The target is HyaE, a hydrogenase-1 expression protein from Terasakiella, or possibly one domain of it. Its site is mostly helical, mixing exposed hydrophobic side chains with many acidic and a few basic ones.

Target sequence: MFSPLLESVIEREKMPVVDEAALEAFCAENDMVALLVAGDYKRVSTVNDLAVILPELVKEFKGAFAPCVASRDQEALFQGKYGFVLLPTLVFLKGNEVLGTLSGVHDWTDFISQIKEIITPAQKTDAAE

Starting 64-residue minibinder: DDEDEDRRERKKELIDRLLEIRKKLEEEAEDDGGDGEVMKELKKKYLKALEELEEFRREEEEED

Computed backbone of the complex, before any changes:
């Protein structure tokens, strides 16, 4: 069960709620994906903050990644698959490859900086320097 | 870069304020179970911060 706030954001933004198979299909349809693994909002209230921030991050990066939300029963699977423990977490994916994860909430500038590091392959692809 | 930079600063301020209030809400909920007068005030501040961010979001969409 998602928080009321996250549910309203999902509906407003038309974000898919995905299990593993749906995520693979979503990654096939989009160049880059940001998967929100929310957690139990009654224990991890920062999920509400990330719920309102994620659409703003998508706008800030001009739609470079498409947002989706892990169904609640799939969260443990994704934690094991992508190797993160803390919730909430954003998992950034390109073509079913994990680019990185970003756990917890951060101030806005920190979010931007860390996401840039995760999704921008400049140092990884230009090792020929 | 001009008005876009001002808009980014405004967004940053709104989000940082929301997160600051969220941290206080979590701290208060752990301390006392969430029924105190401080919790009520924090929830009001949080809701107001959400409304401000929502207004900002709507204004951005009107530009399109």
């Amino acid at each position: 069960m998602f928080s009321p706030l996250l549910e309203s954001v999902i509906e407003r933004e038309k974000m898919p709620v995905v299990d593993e198979a749906a995520l693979e299909a979503f990654c096939a349809e989009n160049d880059m994906v940001a998967l929100l693994v929310a957690g139990d909002y009654k224990r991890v209230s920062t999920v509400n903050d990330l719920a309102v921030i994620l659409p703003e991050l998508v706008k800030e990066f001009k739609g470079a990644f498409a947002p989706c939300v892990a169904s609640r029963d799939q969260e443990a699977l994704f934690q094991g698959k992508y190797g993160f423990v803390l919730l909430p977490t954003l998992v950034f994916l390109k073509g079913n490859e994990v680019l990185g994860t970003l756990s917890g909430v951060h101030d806005w500038t920190d979010f931007i900086s860390q996401i840039k590091e995760i999704i921008t392959p400049a140092q990884k692809t230009d090792a020929a320097e | 870069d001009d008005e876009d930079e001002d808009r980014r600063e405004r967004k940053k301020e709104l989000i940082d304020r929301l997160l600051e209030i969220r941290k206080k809400l979590e701290e208060e909920a752990e301390d006392d179970g969430g029924d105190g007068e401080v919790m009520k005030e924090l929830k009001k501040k949080y809701l107001k911060a959400l409304e401000e961010l929502e207004e900002f979001r709507r204004e951005e969409e009107e530009e399109d």

All structures and outcomes here were computed, not measured. Residues belong to the binder unless marked as the target's.

## Position 54

The variant with leucine in place of Glu54, on helix 2, was seemingly a weaker binder when modelled. Neither it nor the starting design docked reliably, so contacts offered no explanation.

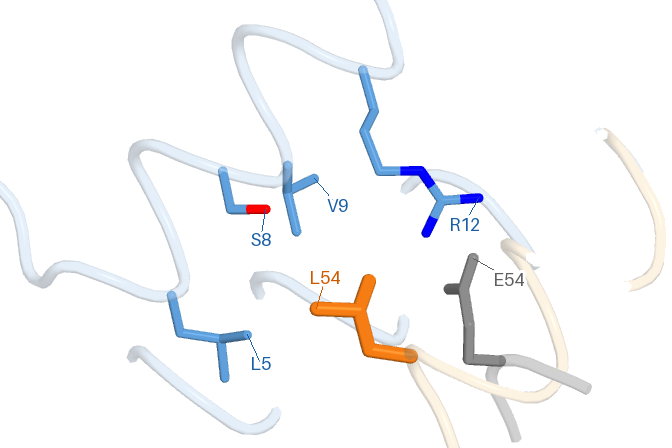
Leucine (orange, new) in place of Glu54 (gray, old), with target Leu5, Val9 and Arg12 (blue). These views use one predicted model apiece and draw its polar contacts as dashes; the text follows the consensus of the predictions, so the two can differ.

## Positions 18 and 26

Glutamine in place of Leu18 and leucine in place of Glu26, both on helix 1, were predicted to lose affinity. The binding mode remained unresolved, and the starting sequence stayed the working design.

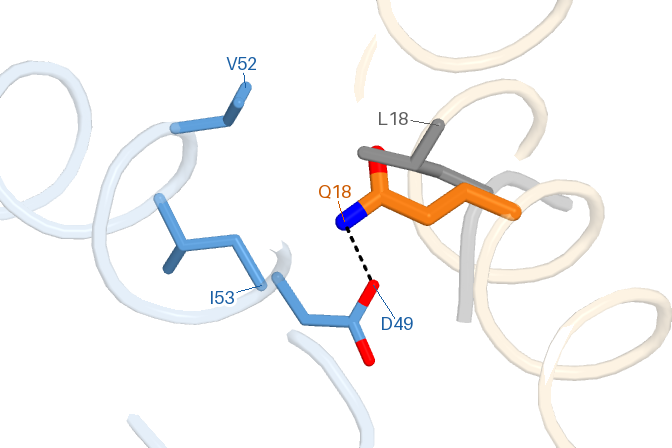
Glutamine in place of Leu18, with target Asp49, Val52 and Ile53.

## Positions 50 and 63

The computed effect of histidine in place of Leu50 and alanine in place of Glu63 was an improvement, and both were kept. A defined pose emerged, with His50 on helix 2 against target Asn48 and Val52. Ala63 made no lasting contact, which points to the histidine without isolating it.

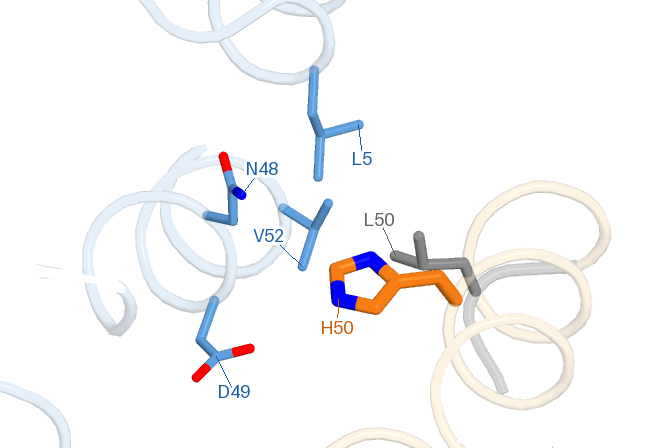
Histidine in place of Leu50, with target Asn48, Asp49 and Val52.

## Positions 16, 26 and 56

With serine in place of Asp16, isoleucine in place of Glu26 and aspartate in place of Phe56, predicted affinity held about level. Ser16 removed a negative charge beside target Asp107 but lost a hydrogen bond to target Trp108's backbone, perhaps an even trade. Ile26 and Asp56 stayed off the interface. None was kept.

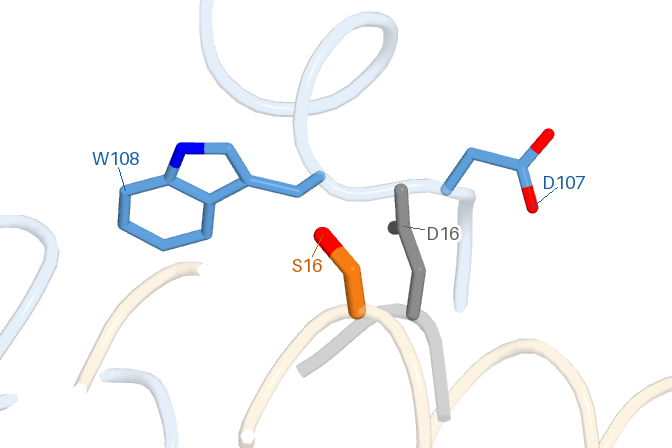
Serine in place of Asp16, with target Asp107 and Trp108.

## Position 54 again

I'd call leucine in place of Glu54 a big predicted winner this time, and it joined the working design. Glutamate had only grazed target Arg12, whereas leucine settled against hydrophobic target Leu5 and Val52. The same mutation had hurt earlier, so its benefit probably depended on an already established pose.

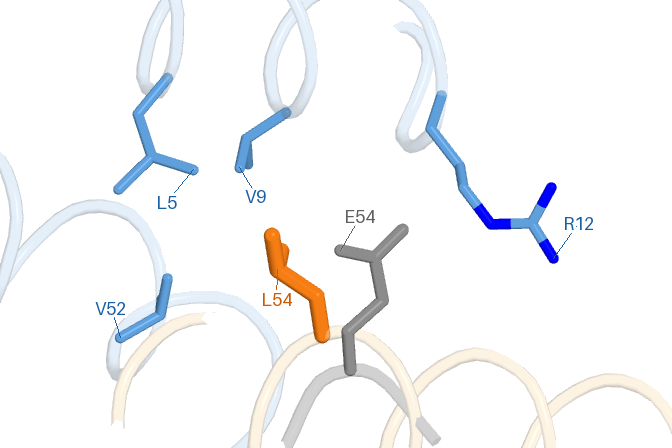
Leucine in place of Glu54, with target Leu5, Arg12 and Val52.

## Positions 22 and 60

The variant with serine in place of Arg22 and lysine in place of Glu60 looked weaker in the model and was dropped. Arg22 had reached target Ser45 and Thr46 and formed a salt bridge with target Asp49; the shorter serine only hydrogen-bonded to that aspartate. Position 60 also lost contact with target Lys59, so either mutation could have contributed.

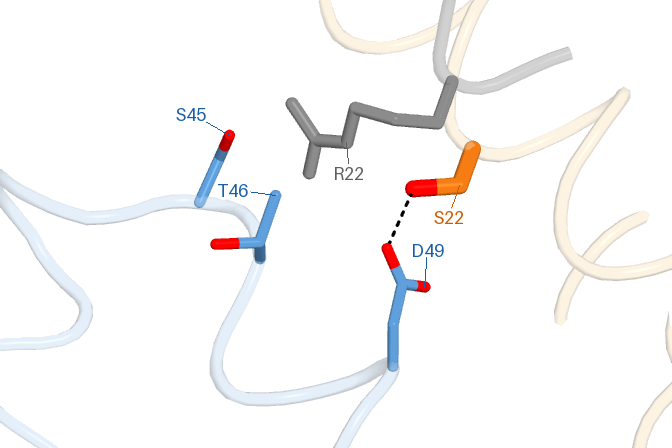
Serine in place of Arg22, with target Ser45, Thr46 and Asp49.

## Position 57

Histidine in place of Arg57, on helix 2, was predicted to lose a great deal of affinity and was discarded. It hydrogen-bonded to target Glu13 and Glu56 but gave up arginine's salt bridge to that Glu13. A mostly neutral ring probably could not replace a positive charge among these acids.

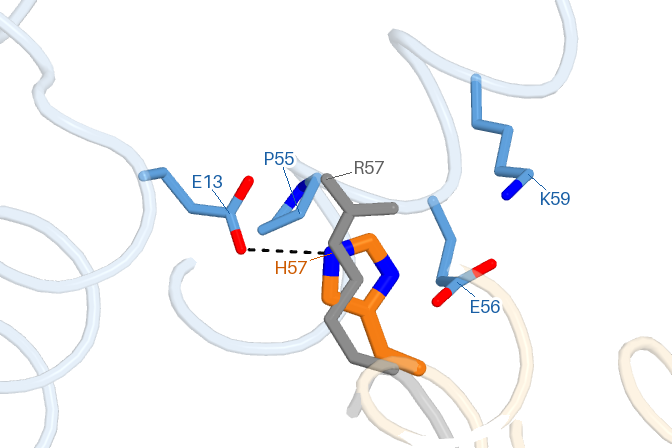
Histidine in place of Arg57, with target Glu13, Pro55 and Glu56.

## Positions 46 and 50

Against the working design, the modelled effect of isoleucine in place of Tyr46 and arginine in place of His50 was roughly neutral, and neither was kept. Arg50 gained a salt bridge to target Asp49, possibly offsetting the loss of Tyr46's hydrogen bond to it and His50's packing against target Leu5 and Val52.

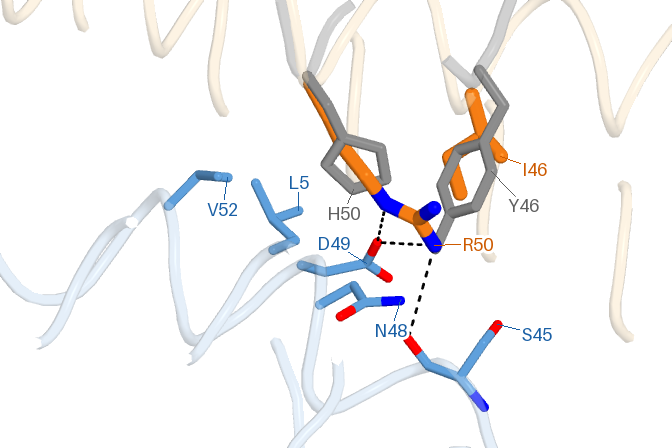
Isoleucine in place of Tyr46 and arginine in place of His50, with target Asn48, Asp49 and Val52.

## Positions 11 and 53

With arginine in place of Lys11 and isoleucine in place of Leu53, predicted affinity increased, and both were carried forward. Position 11 retained its salt bridges to target Glu56 and Glu60 and its contact with target Trp108, while position 53 still rested on target Val52. These unchanged contacts did not explain the gain.

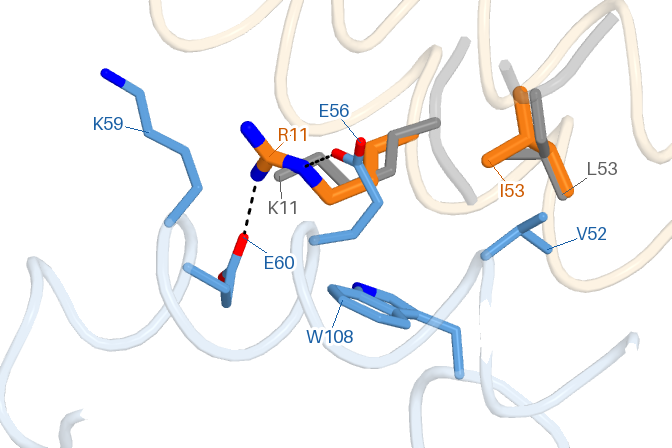
Arginine in place of Lys11 and isoleucine in place of Leu53, with target Val52, Glu56, Glu60 and Trp108.

## Positions 53 and 54

I'd call threonine in place of Ile53 plus histidine in place of Leu54 a heavy predicted loser. Both old side chains had covered target Val52, and the variant no longer docked reliably, plausibly because polar groups suited that hydrophobic spot poorly. The working design stood.

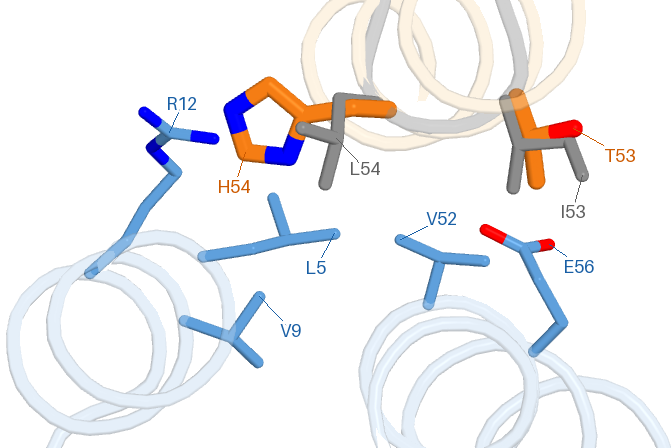
Threonine in place of Ile53 and histidine in place of Leu54, overlaid on the earlier pose, with target Leu5 and Val52.

## Positions 8, 16 and 18

The variant with histidine in place of Arg8, threonine in place of Asp16 and lysine in place of Leu18 appeared far weaker when modelled and was dropped. The original residues had engaged target Glu60, Trp108 and Asp49, respectively. No dependable pose survived, and the blame could not be divided.

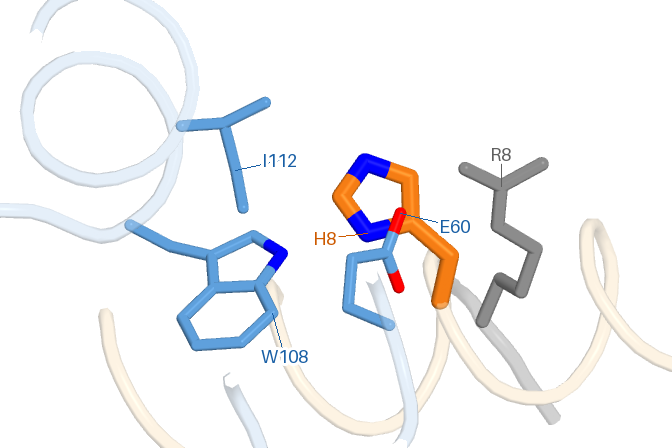
Histidine in place of Arg8, overlaid on the earlier pose, with target Glu60 and Trp108.

## Positions 18, 60 and 64

Lysine in place of Leu18, aspartate in place of Glu60 and asparagine in place of Asp64 were expected to cut affinity sharply and were rejected. Docking again became uncertain. Lys18, shared with the previous variant, was a suspect, although neutralizing Asp64 also removed the salt-bridge partner of target Lys59.

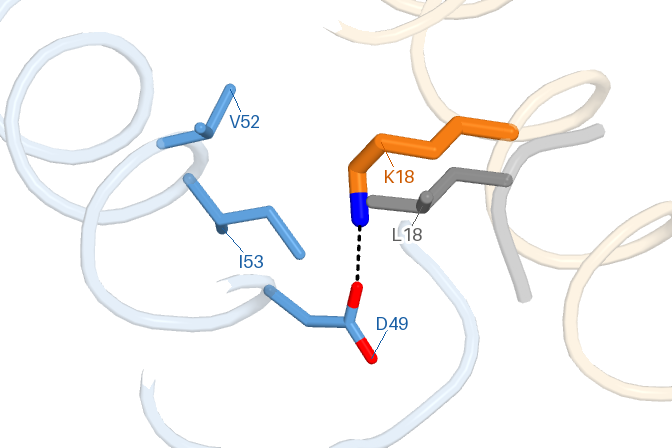
Lysine in place of Leu18, with target Asp49, Val52 and Ile53.

## Position 53

The effect of histidine in place of Ile53 was a large reduction in computed binding, so isoleucine stayed. This mutation alone unsettled the pose. Since leucine and isoleucine had both fitted against target Val52, I infer a preference for aliphatic side chains here.

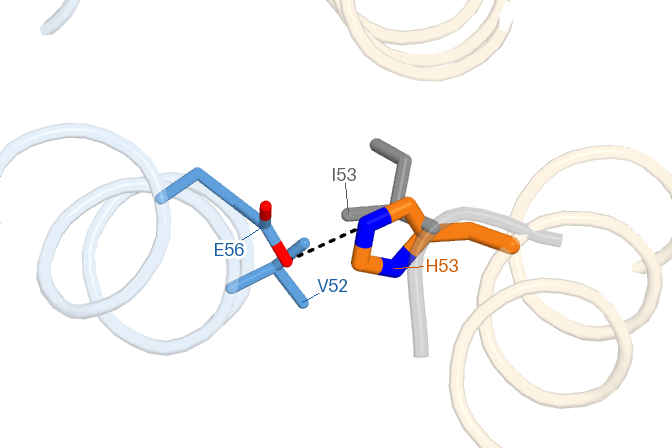
Histidine in place of Ile53, with target Val52 and Glu56.

## Position 8

With serine in place of Arg8, on helix 1, predicted affinity roughly held. A hydrogen bond replaced the salt bridge to target Glu60, suggesting that this charge was dispensable, perhaps because Arg11 paired with the same glutamate. The working design kept arginine.

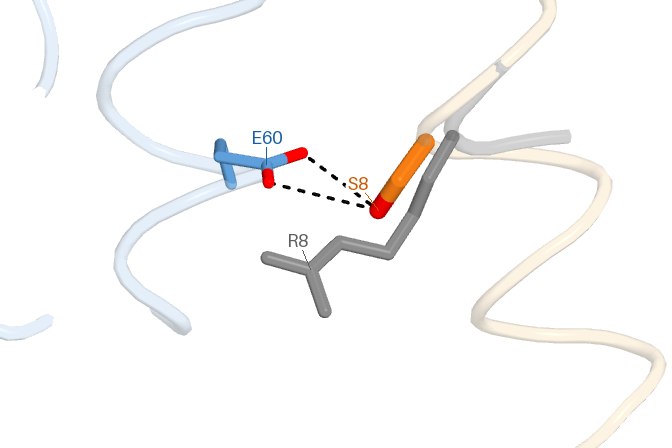
Serine in place of Arg8, with target Glu60.

## Position 4

I'd call lysine in place of Asp4 about neutral for predicted binding, and it was not adopted. Neither side chain at this loop position touched the target consistently, which probably made the charge reversal unimportant.

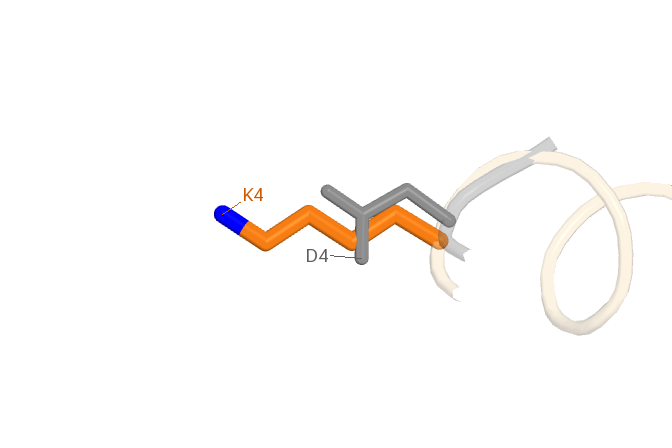
Lysine in place of Asp4, with no target residue near enough to draw.

## Positions 8, 18 and 57

The variant with alanine in place of Arg8, phenylalanine in place of Leu18 and histidine in place of Arg57 was modelled as a much weaker binder and set aside. Phe18 added contact with target Val52, but positions 8 and 57 lost their salt bridges to target Glu60 and Glu13. His57, already very costly alone, was the likeliest cause.

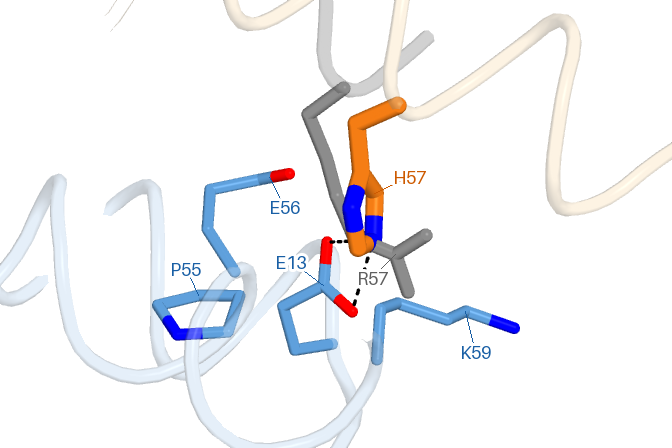
Histidine in place of Arg57, with target Glu13, Glu56 and Lys59.

## Positions 19, 23 and 58

Isoleucine in place of Leu19, arginine in place of Lys23 and aspartate in place of Arg58 were predicted to gain affinity and were kept. Ile19 still touched target Val105 and His106 but left target Asp49 and Asp107, and position 23 remained unengaged. Position 58, previously idle, formed a salt bridge with target Arg12, a plausible contributor never tested alone.

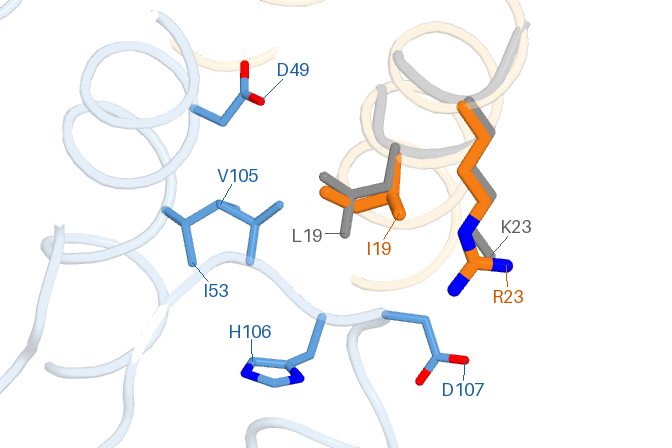
Isoleucine in place of Leu19 and arginine in place of Lys23, with target Val105 and His106.

## What the predictions favor

That last variant was the best overall, predicted to bind far better than the start. It carried the new residues Arg11, Ile19, Arg23, His50, Ile53, Leu54, Asp58 and Ala63.

Final sequence: DDEDEDRRERRKELIDRLIEIRRKLEEEAEDDGGDGEVMKELKKKYLKAHEEILEFRDEEEEAD

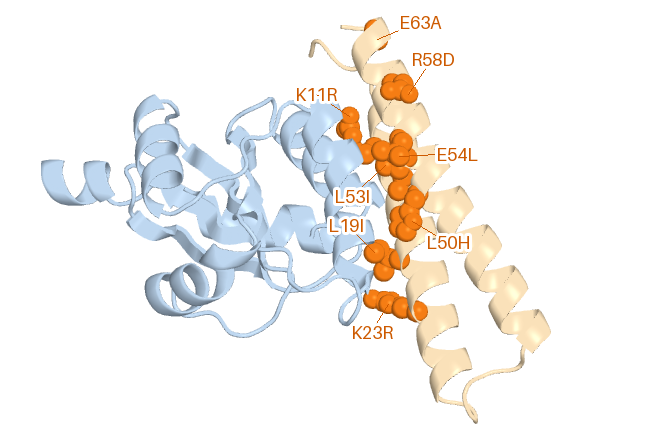
The final complex, with the target pale blue, the binder pale orange and mutated side chains as orange spheres.

The predictions favor aliphatic side chains at 53 and 54 over target Val52, with a residue at 50 that can both pack and hydrogen-bond, such as histidine. On helix 1, hydrophobic residues at 15, 18 and 19 cover target Ile53, Trp108, Asp49 and Val105.

Around that core, they favor complementary charges: arginine at 57 for target Glu13 and, on less direct evidence, arginine at 22 for target Asp49, a basic residue at 11 for target Glu56 and Glu60, and aspartate at 58 for target Arg12. Positions 4 and 8 appear more forgiving. The changes to avoid are histidine at 53 or 57 and, judging from combined mutations, polar replacements across 53 and 54, lysine at 18 and a short side chain at 22.